Client: The target is an HTH merR-type domain-containing protein from the Terrabacteria group.

Target sequence: MKQGRFISELSRQVDTPVATIRYYERLGLLDPPERTQSQYRVYSKEAEERLLFIQQAKKFGLSLEEIKQILELSTKSIAPCKQVKKMLKKHLDDVDRKIQEMLEFRQELTSRYMQLDDLLSDSSTAPASAVCSGKICGFIEGFIEQETDGKAQ

Starting minibinder: SAEIRRMAEDWLYQAYVLPDFEAPKGDFLDMVRELMEDMLRFFRANGFEDAAAAVERALRDTFGGKGYSEIEVEDARRKLRRLRRELERLLQ

Predicted structure:
């Protein structure tokens, strides 16, 4: 009668690649497995339960280091809910900041697109090469000069 | 013995998938060394002398006399893939 699982069986049961399971073990997210008399690794039901927890915590956007901290609190019988709340709040704030940065970039990109579109449409009497002079592209190169002028102070 | 054969096949599978795993260089090289050391221990304990010798050579060729800064990850990948193919032949 088999008391534990080989890593390939565990991998299939939790839908986690074998190398990922070995990596989590190395990071200390899993307890070291027991070995058979034949020197083969055998994983417990507790290892399966911890892998499922790690998968769900990753879906919450938690890093492996944050997950390790949660698991350490659980080992000390400390309820981790307040710590998880802090971690999630930090991630929400980070996401909100990234959304604002992306919106600002989108606005900047829209402005540059409209400028170039206007130049090419209103310059129908001149060839495109005349409005995009420069070594590579005069429109883009012009923004280099604007940045250096702003930093001259 | 059927269990021992299953264990040997599982080591081959681990050696098949590890080369493509993405991790920081130091962690990756440690995982490769640990897998080779685990396989060596298993093969020696179970009388697979030719397989054990192949793993010992691979450990020597990949890590012998070298610090990790001297080891290219891609070279370690190639050597582990070569070892797996050799073990697959030896264990048939």
């Amino acid at each position: 009668m088999k008391q534990g699982r080989f890593i390939s069986e565990l991998s299939r049961q939790v839908d986690t690649p074998v190398a990922t399971i070995r990596y989590y073990e190395r990071l200390g997210l899993l307890d070291p497995p027991e070995r058979t008399q034949s020197q083969y690794r055998v994983y417990s039901k507790e290892a399966e339960e911890r892998l499922l927890f790690i998968q769900q915590a990753k879906k919450f956007g938690l890093s492996l280091e944050e997950i390790k901290q949660i698991l350490e609190l659980s080992t000390k019988s400390i309820a981790p809910c307040k710590q998880v709340k802090k971690m999630l709040k930090k991630h929400l704030d980070d996401v909100d900041r990234k959304i604002q940065e992306m919106l600002e970039f989108r606005q900047e990109l829209t402005s540059r697109y409209m400028q170039l579109d206007d130049l090419l449409s209103d310059s129908s009497t001149a060839p495109a090469s005349a409005v995009c002079s420069g070594k590579i592209c005069g429109f883009i190169e012009g923004f280099i000069e604007q940045e250096t002028d702003g930093k001259a102070q | 013995s059927a269990e021992i054969r299953r264990m040997a096949e599982d080591w081959l599978y681990q050696a098949y998938v590890l080369p493509d795993f993405e991790a920081p260089k130091g962690d990756f090289l440690d995982m490769v060394r640990e897998l080779m050391e685990d396989m060596l221990r298993f093969f020696r304990a179970n009388g697979f002398e030719d397989a054990a010798a192949a793993v010992e050579r691979a450990l020597r060729d990949t890590f012998g006399g070298k610090g990790y800064s001297e080891i290219e990850v891609e070279d370690a990948r190639r050597k582990l893939r070569r070892l797996r193919r050799e073990l697959e032949r030896l264990l048939q």

Consultant: Every structure and binding effect here is a computational prediction, with no experimental measurement behind it.

Client: Is D10E/L18Y/D38L an upgrade?

Consultant: No, it is predicted to be a large downgrade, so the starting design remains the incumbent. In helix 1, Glu10 keeps the hydrogen bond to target Ser8 but loses the one to Tyr40, while Tyr18 gains one to target Arg22. In helix 2, Leu38 gives up the aspartate's salt bridges with target Arg22, Arg35 and Arg41. Leaving that positive cluster without its acid is the likeliest cost, though the replacements come together.

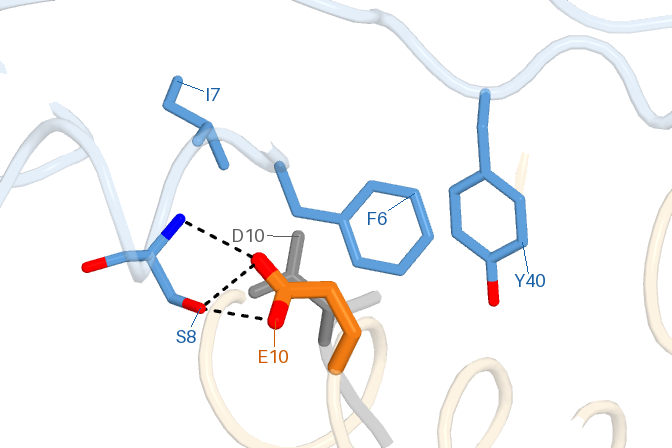
Binder replacement D10E beside target Phe6, Ile7, Ser8 and Tyr40, with the old side chain gray, the new one orange and target residues blue. These views use one predicted model apiece and draw its polar contacts as dashes; some don't hold up in repeat predictions, and the text doesn't count them.

Client: Say whether M7A/Q14E hurts or helps binding.

Consultant: It helps in the model, and this mutant becomes the incumbent. Both positions lie in helix 1. Gln14 hydrogen-bonds to target Arg22, whereas the similarly sized but charged Glu14 forms salt bridges with Arg22 and Arg41. Ala7 drops methionine's contact with target Phe6 but still meets Tyr40, which binder Glu3 and Ile4 now reach too. Charge pairing, reduced bulk or both could be responsible.

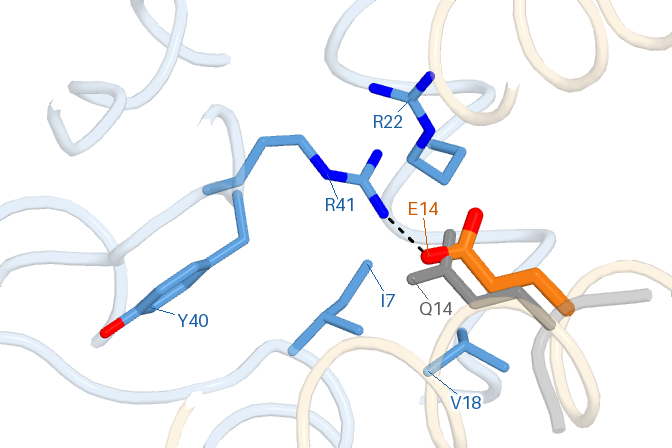
Binder replacement Q14E with target Ile7, Val18, Arg22, Tyr40 and Arg41.

Client: Does A45Y/A76V weaken the interaction?

Consultant: Yes, the predicted interaction weakens, and the incumbent stays. Ala45, in helix 2, rests against target Gln39. Tyrosine there also covers Gln37 and Ser38 and hydrogen-bonds to the Gln37 backbone. Position 76, in helix 4, has no stable target contact either way. Elsewhere, binder Glu34 loses its salt bridge with target Arg26, so the added local contact may come at the expense of the wider fit.

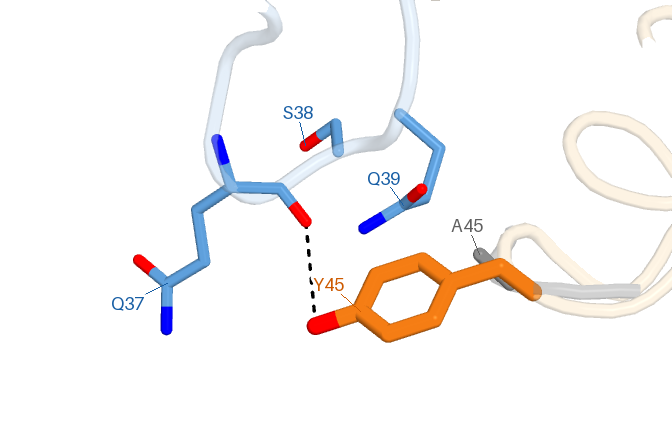
Binder replacement A45Y with target Gln37, Ser38 and Gln39.

Client: What's the effect of E14K/F21Y?

Consultant: Negative, and strongly so in the prediction; the incumbent stands. The mutant cannot be placed reliably on the target, so its contacts are unknown. Lysine would put a positive charge where Glu14 pairs with target Arg22 and Arg41, making repulsion a reasonable guess. But tyrosine also adds a hydroxyl to the loop residue Phe21, which lies against target Ala19, Thr20 and Tyr23.

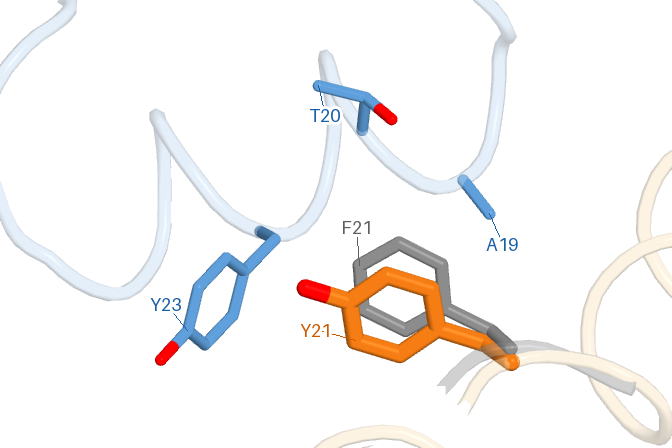
Binder replacement F21Y, laid onto the earlier design's pose, with target Ala19, Thr20 and Tyr23.

Client: In the model, does E3I/Y13H/E14Q tighten or loosen the complex?

Consultant: Neither; the modelled complex is about as stable, and the incumbent is kept. Along helix 1, Ile3 trades a hydrogen bond to target Tyr40 for nonpolar contact with Phe6 and Tyr40. His13 only grazes target Val18, which the tyrosine leans on. Gln14 swaps the salt bridges for a hydrogen bond to target Arg22 and contact with Ile7 and Val18. Gains and losses may cancel.

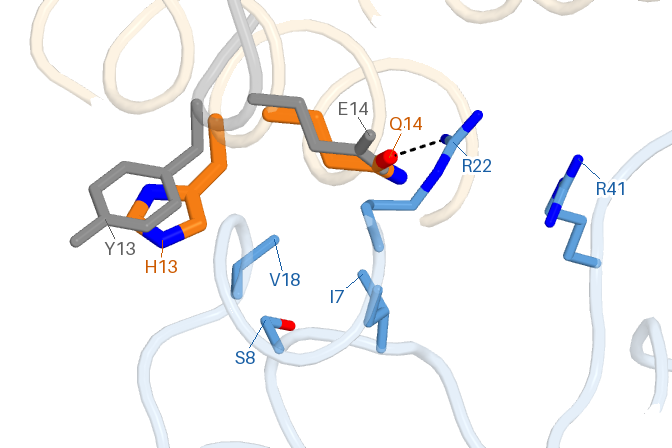
Binder replacements E14Q and Y13H with target Ile7, Ser8, Val18, Arg22 and Arg41.

Client: Judge the E3I/A7M/G26K mutant: does binding drop?

Consultant: Yes, predicted binding drops, so nothing carries forward. Met7 regains target Phe6, but Ile3 lacks the glutamate's hydrogen bond, and binder positions 3 and 4 both lose Tyr40. In helix 2, Lys26 replaces a glycine with no stable target contact and brings positive charge near the target's Arg26. Either that repulsion or the bulk at position 7 could contribute.

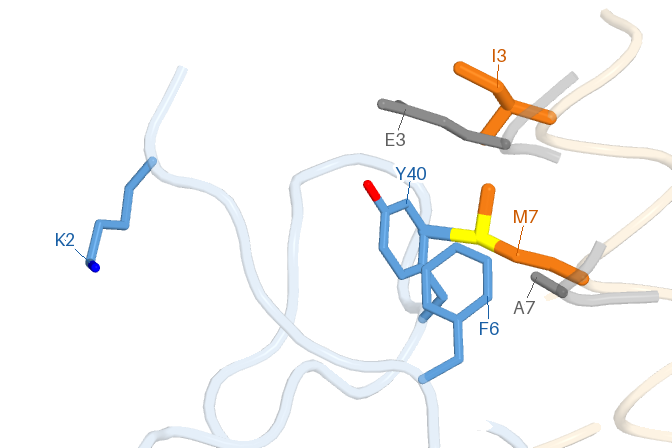
Binder replacements A7M and E3I with target Lys2, Phe6 and Tyr40.

Client: Is W11L/E34D/D50E an upgrade?

Consultant: Yes, a predicted upgrade, and it takes over as the incumbent. In helix 1, Trp11 touches target Arg41, while Leu11 has no lasting target contact. Asp34 keeps the salt bridge with target Arg26 on a shorter side chain, and position 50, in helix 3, stays off the interface. Binder Glu14 gains target Ile7 but loses its pairing with Arg41. These contacts don't explain the gain.

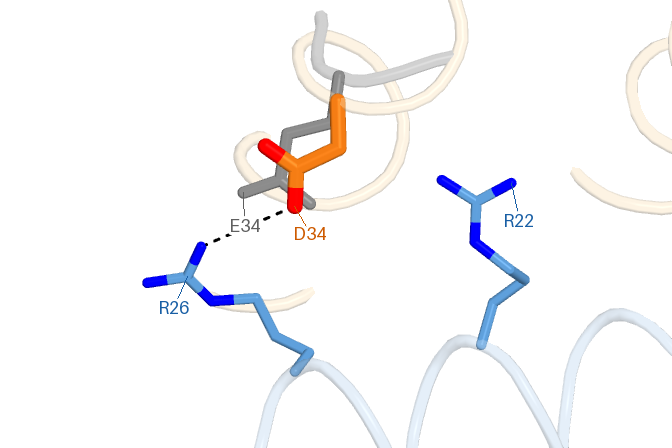
Binder replacement E34D with target Arg22 and Arg26.

Client: Does D30E/L35T help or hurt?

Consultant: Neither, by the prediction, so the incumbent continues. In helix 2, Glu30 still lies against target Arg26 but loses the aspartate's salt bridge. Thr35, like the leucine, only brushes target Arg22. Binder Glu14 recovers its salt bridge with target Arg41, which may compensate.

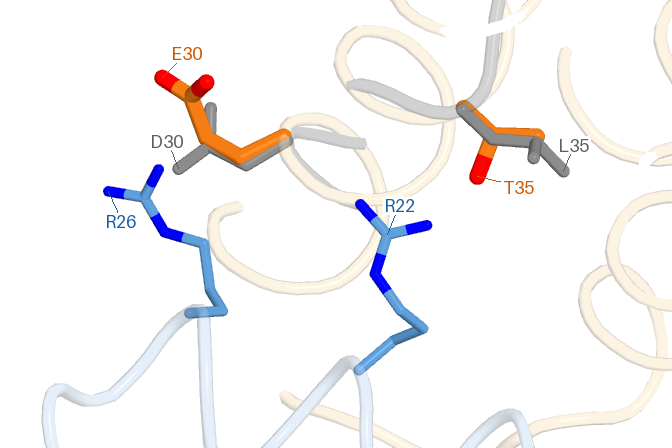
Binder replacements D30E and L35T with target Arg22 and Arg26.

Client: Does E3I/A7M/E14Q weaken the interaction?

Consultant: Yes, the computed interaction is weaker, and the mutant is set aside. Ile3 leaves target Tyr40, Met7 adds Phe6, and Gln14 reduces the salt bridge with Arg22 to a hydrogen bond. Binder Asp34 also loses its pairing with target Arg26. E3I and E14Q appear together in an earlier neutral mutant, so suspicion falls on Met7, although the background differs.

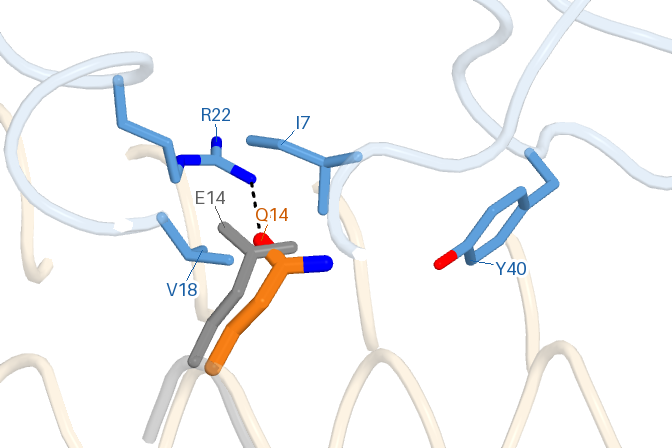
Binder replacement E14Q with target Ile7, Val18, Arg22 and Tyr40.

Client: What does D27A/D38P do to binding?

Consultant: Harm, and the predicted loss is large; the incumbent holds. Ala27 retains little of the aspartate's contact with target Tyr23. Pro38 touches target Arg35 but forfeits the salt bridges with Arg22, Arg35 and Arg41, and proline may also distort helix 2. Both this mutant and the one carrying Leu38 fare very badly, which suggests the acid matters.

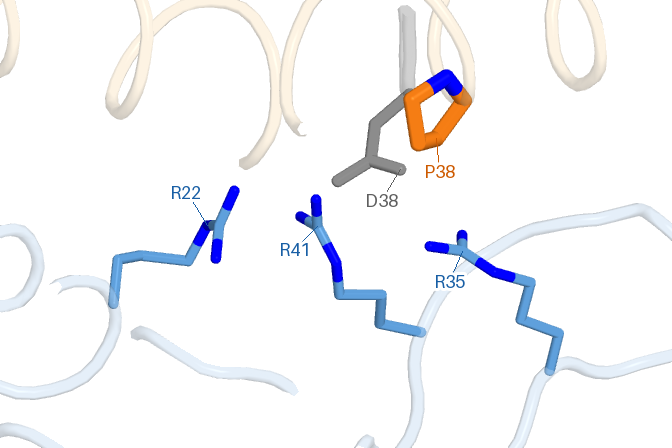
Binder replacement D38P with target Arg22, Arg35 and Arg41.

Client: Does E3S/L35Q tighten or loosen the modelled complex?

Consultant: Neither; it is essentially unchanged, and we keep the incumbent. Ser3 touches target Tyr40 as the glutamate does. Gln35 hydrogen-bonds to target Arg22, which leucine hardly reaches, and binder Glu14 again pairs with Arg41. Arg22 already has acidic partners, so another polar contact may add little.

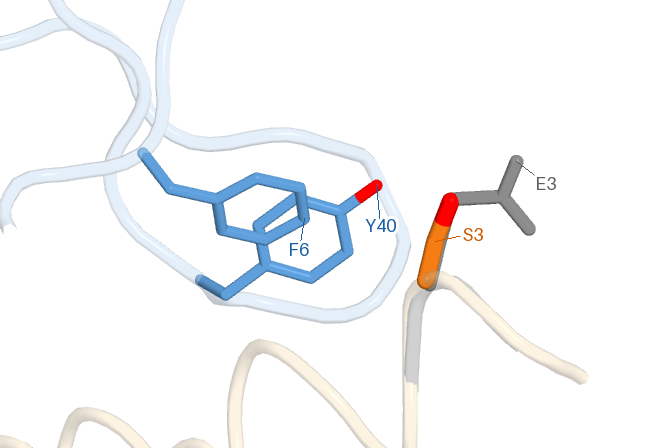
Binder replacement E3S with target Phe6 and Tyr40.

Client: Judge V17A/M31L/N46F: does binding drop?

Consultant: Yes, it is expected to drop, leaving the incumbent in place. Position 17, in helix 1, is marginal to the interface before and after. In helix 2, Leu31 keeps target Arg22 and Tyr23 but misses Arg26, which the longer, flexible methionine reaches. Phe46 touches target Ser38 and Tyr40, yet its ring cannot make asparagine's hydrogen bond to the Ser38 backbone. Either loss could matter.

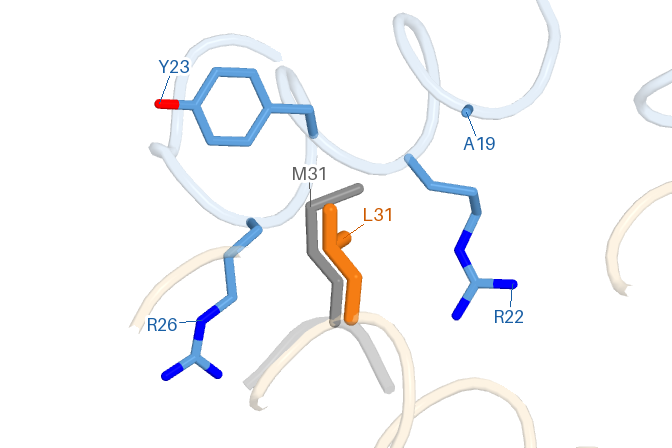
Binder replacement M31L with target Ala19, Arg22, Tyr23 and Arg26.

Client: Would A7V/D10E/N46H be an upgrade?

Consultant: No, a predicted downgrade, so it is not adopted. Val7 adds target Phe6 to its Tyr40 contact. Glu10 shifts from target Ile7 to Phe6 while still hydrogen-bonding to Ser8, but binder Arg6 loses its own bond to that serine. His46 preserves the bond to the target's Ser38 backbone. Larger side chains at 7 and 10 may disturb how helix 1 sits.

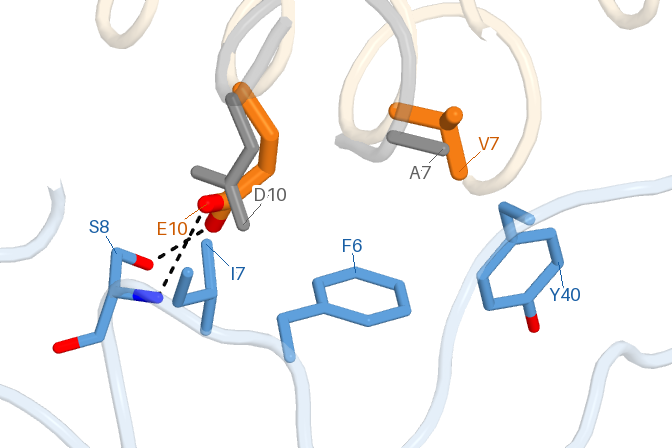
Binder replacements D10E and A7V with target Phe6, Ile7, Ser8 and Tyr40.

Client: Say whether A7Q/E14Q/D34E hurts or helps.

Consultant: It hurts predicted binding, and the incumbent remains. Gln7 adds contact with target Phe6 and a hydrogen bond to Ser38. However, Gln14 gives up the salt bridge with target Arg22, and the longer Glu34 gives up the one with Arg26. Every mutant that enlarges Ala7 fares worse, hinting at a size preference, though none changes it alone.

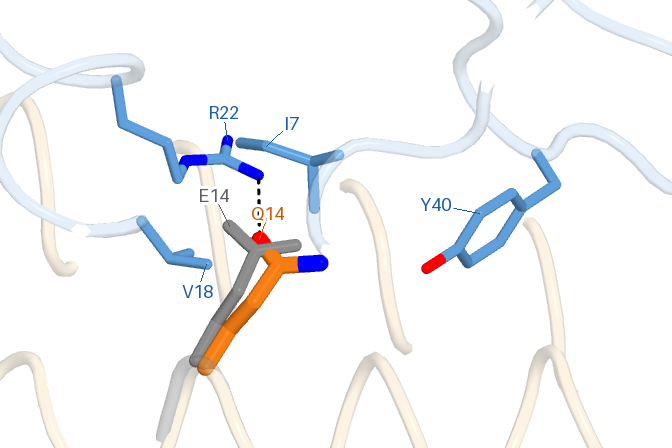
Binder replacement E14Q with target Ile7, Val18, Arg22 and Tyr40.

Client: Does Y13H/E14Q weaken the interaction?

Consultant: No, the modelled interaction is essentially unaffected, and the incumbent is retained. His13 mostly withdraws from target Val18, while Gln14 picks it up and hydrogen-bonds to Arg22 in place of the salt bridge. Binder Asp34 also loses its pairing with target Arg26. So a charge at 14 seems dispensable, at least alongside His13 and Ala7.

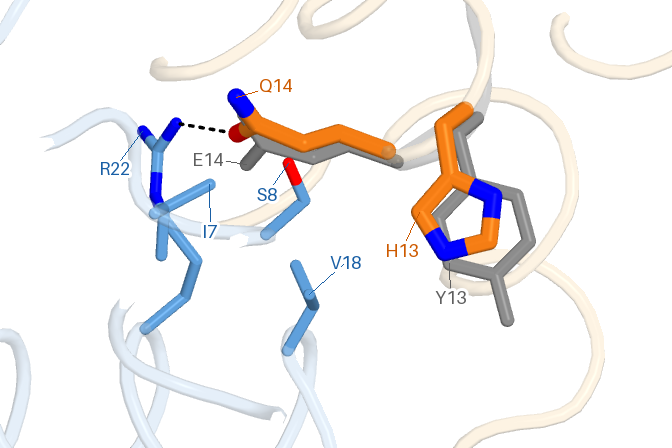
Binder replacements E14Q and Y13H with target Ile7, Ser8, Val18 and Arg22.

Client: Which design comes out best overall?

Consultant: The one carrying M7A/W11L/Q14E/E34D/D50E. It is predicted to bind far better than the start, with a confidently modelled interface.

Final sequence: SAEIRRAAEDLLYEAYVLPDFEAPKGDFLDMVRDLMEDMLRFFRANGFEEAAAAVERALRDTFGGKGYSEIEVEDARRKLRRLRRELERLLQ

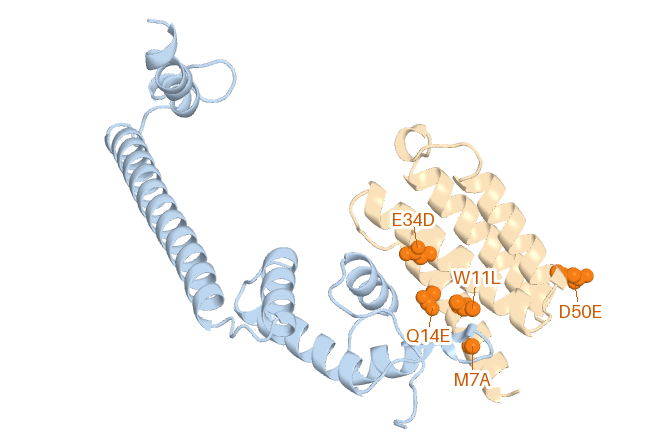
The whole final complex, with the target pale blue, the binder pale orange and side chains that differ from the start as orange spheres.

Client: What does this target want from a binder?

Consultant: The predictions favor acids facing its arginines. The strongest case is binder Asp38, against target Arg22, Arg35 and Arg41. Asp30 and Asp34 pair with target Arg26, though those bridges appear more expendable. Binder position 14 suits glutamate beside Arg22, with glutamine tolerated in some combinations.

Nonpolar contact comes from binder Phe21 and Met31 around target Tyr23, and from Phe42 and a small Ala7 against Tyr40. The favored design also keeps Asp10 hydrogen-bonded to target Ser8, Asn46 bonded to the Ser38 backbone, and a compact Ala45 beside Gln39. Binder positions 3, 13 and 35 look more permissive.

The predictions argue against removing the acid at 38, placing lysine near the target's arginines, or enlarging positions 7, 10 and 45 merely to add contact. Since every mutant combines replacements, these preferences remain inferences.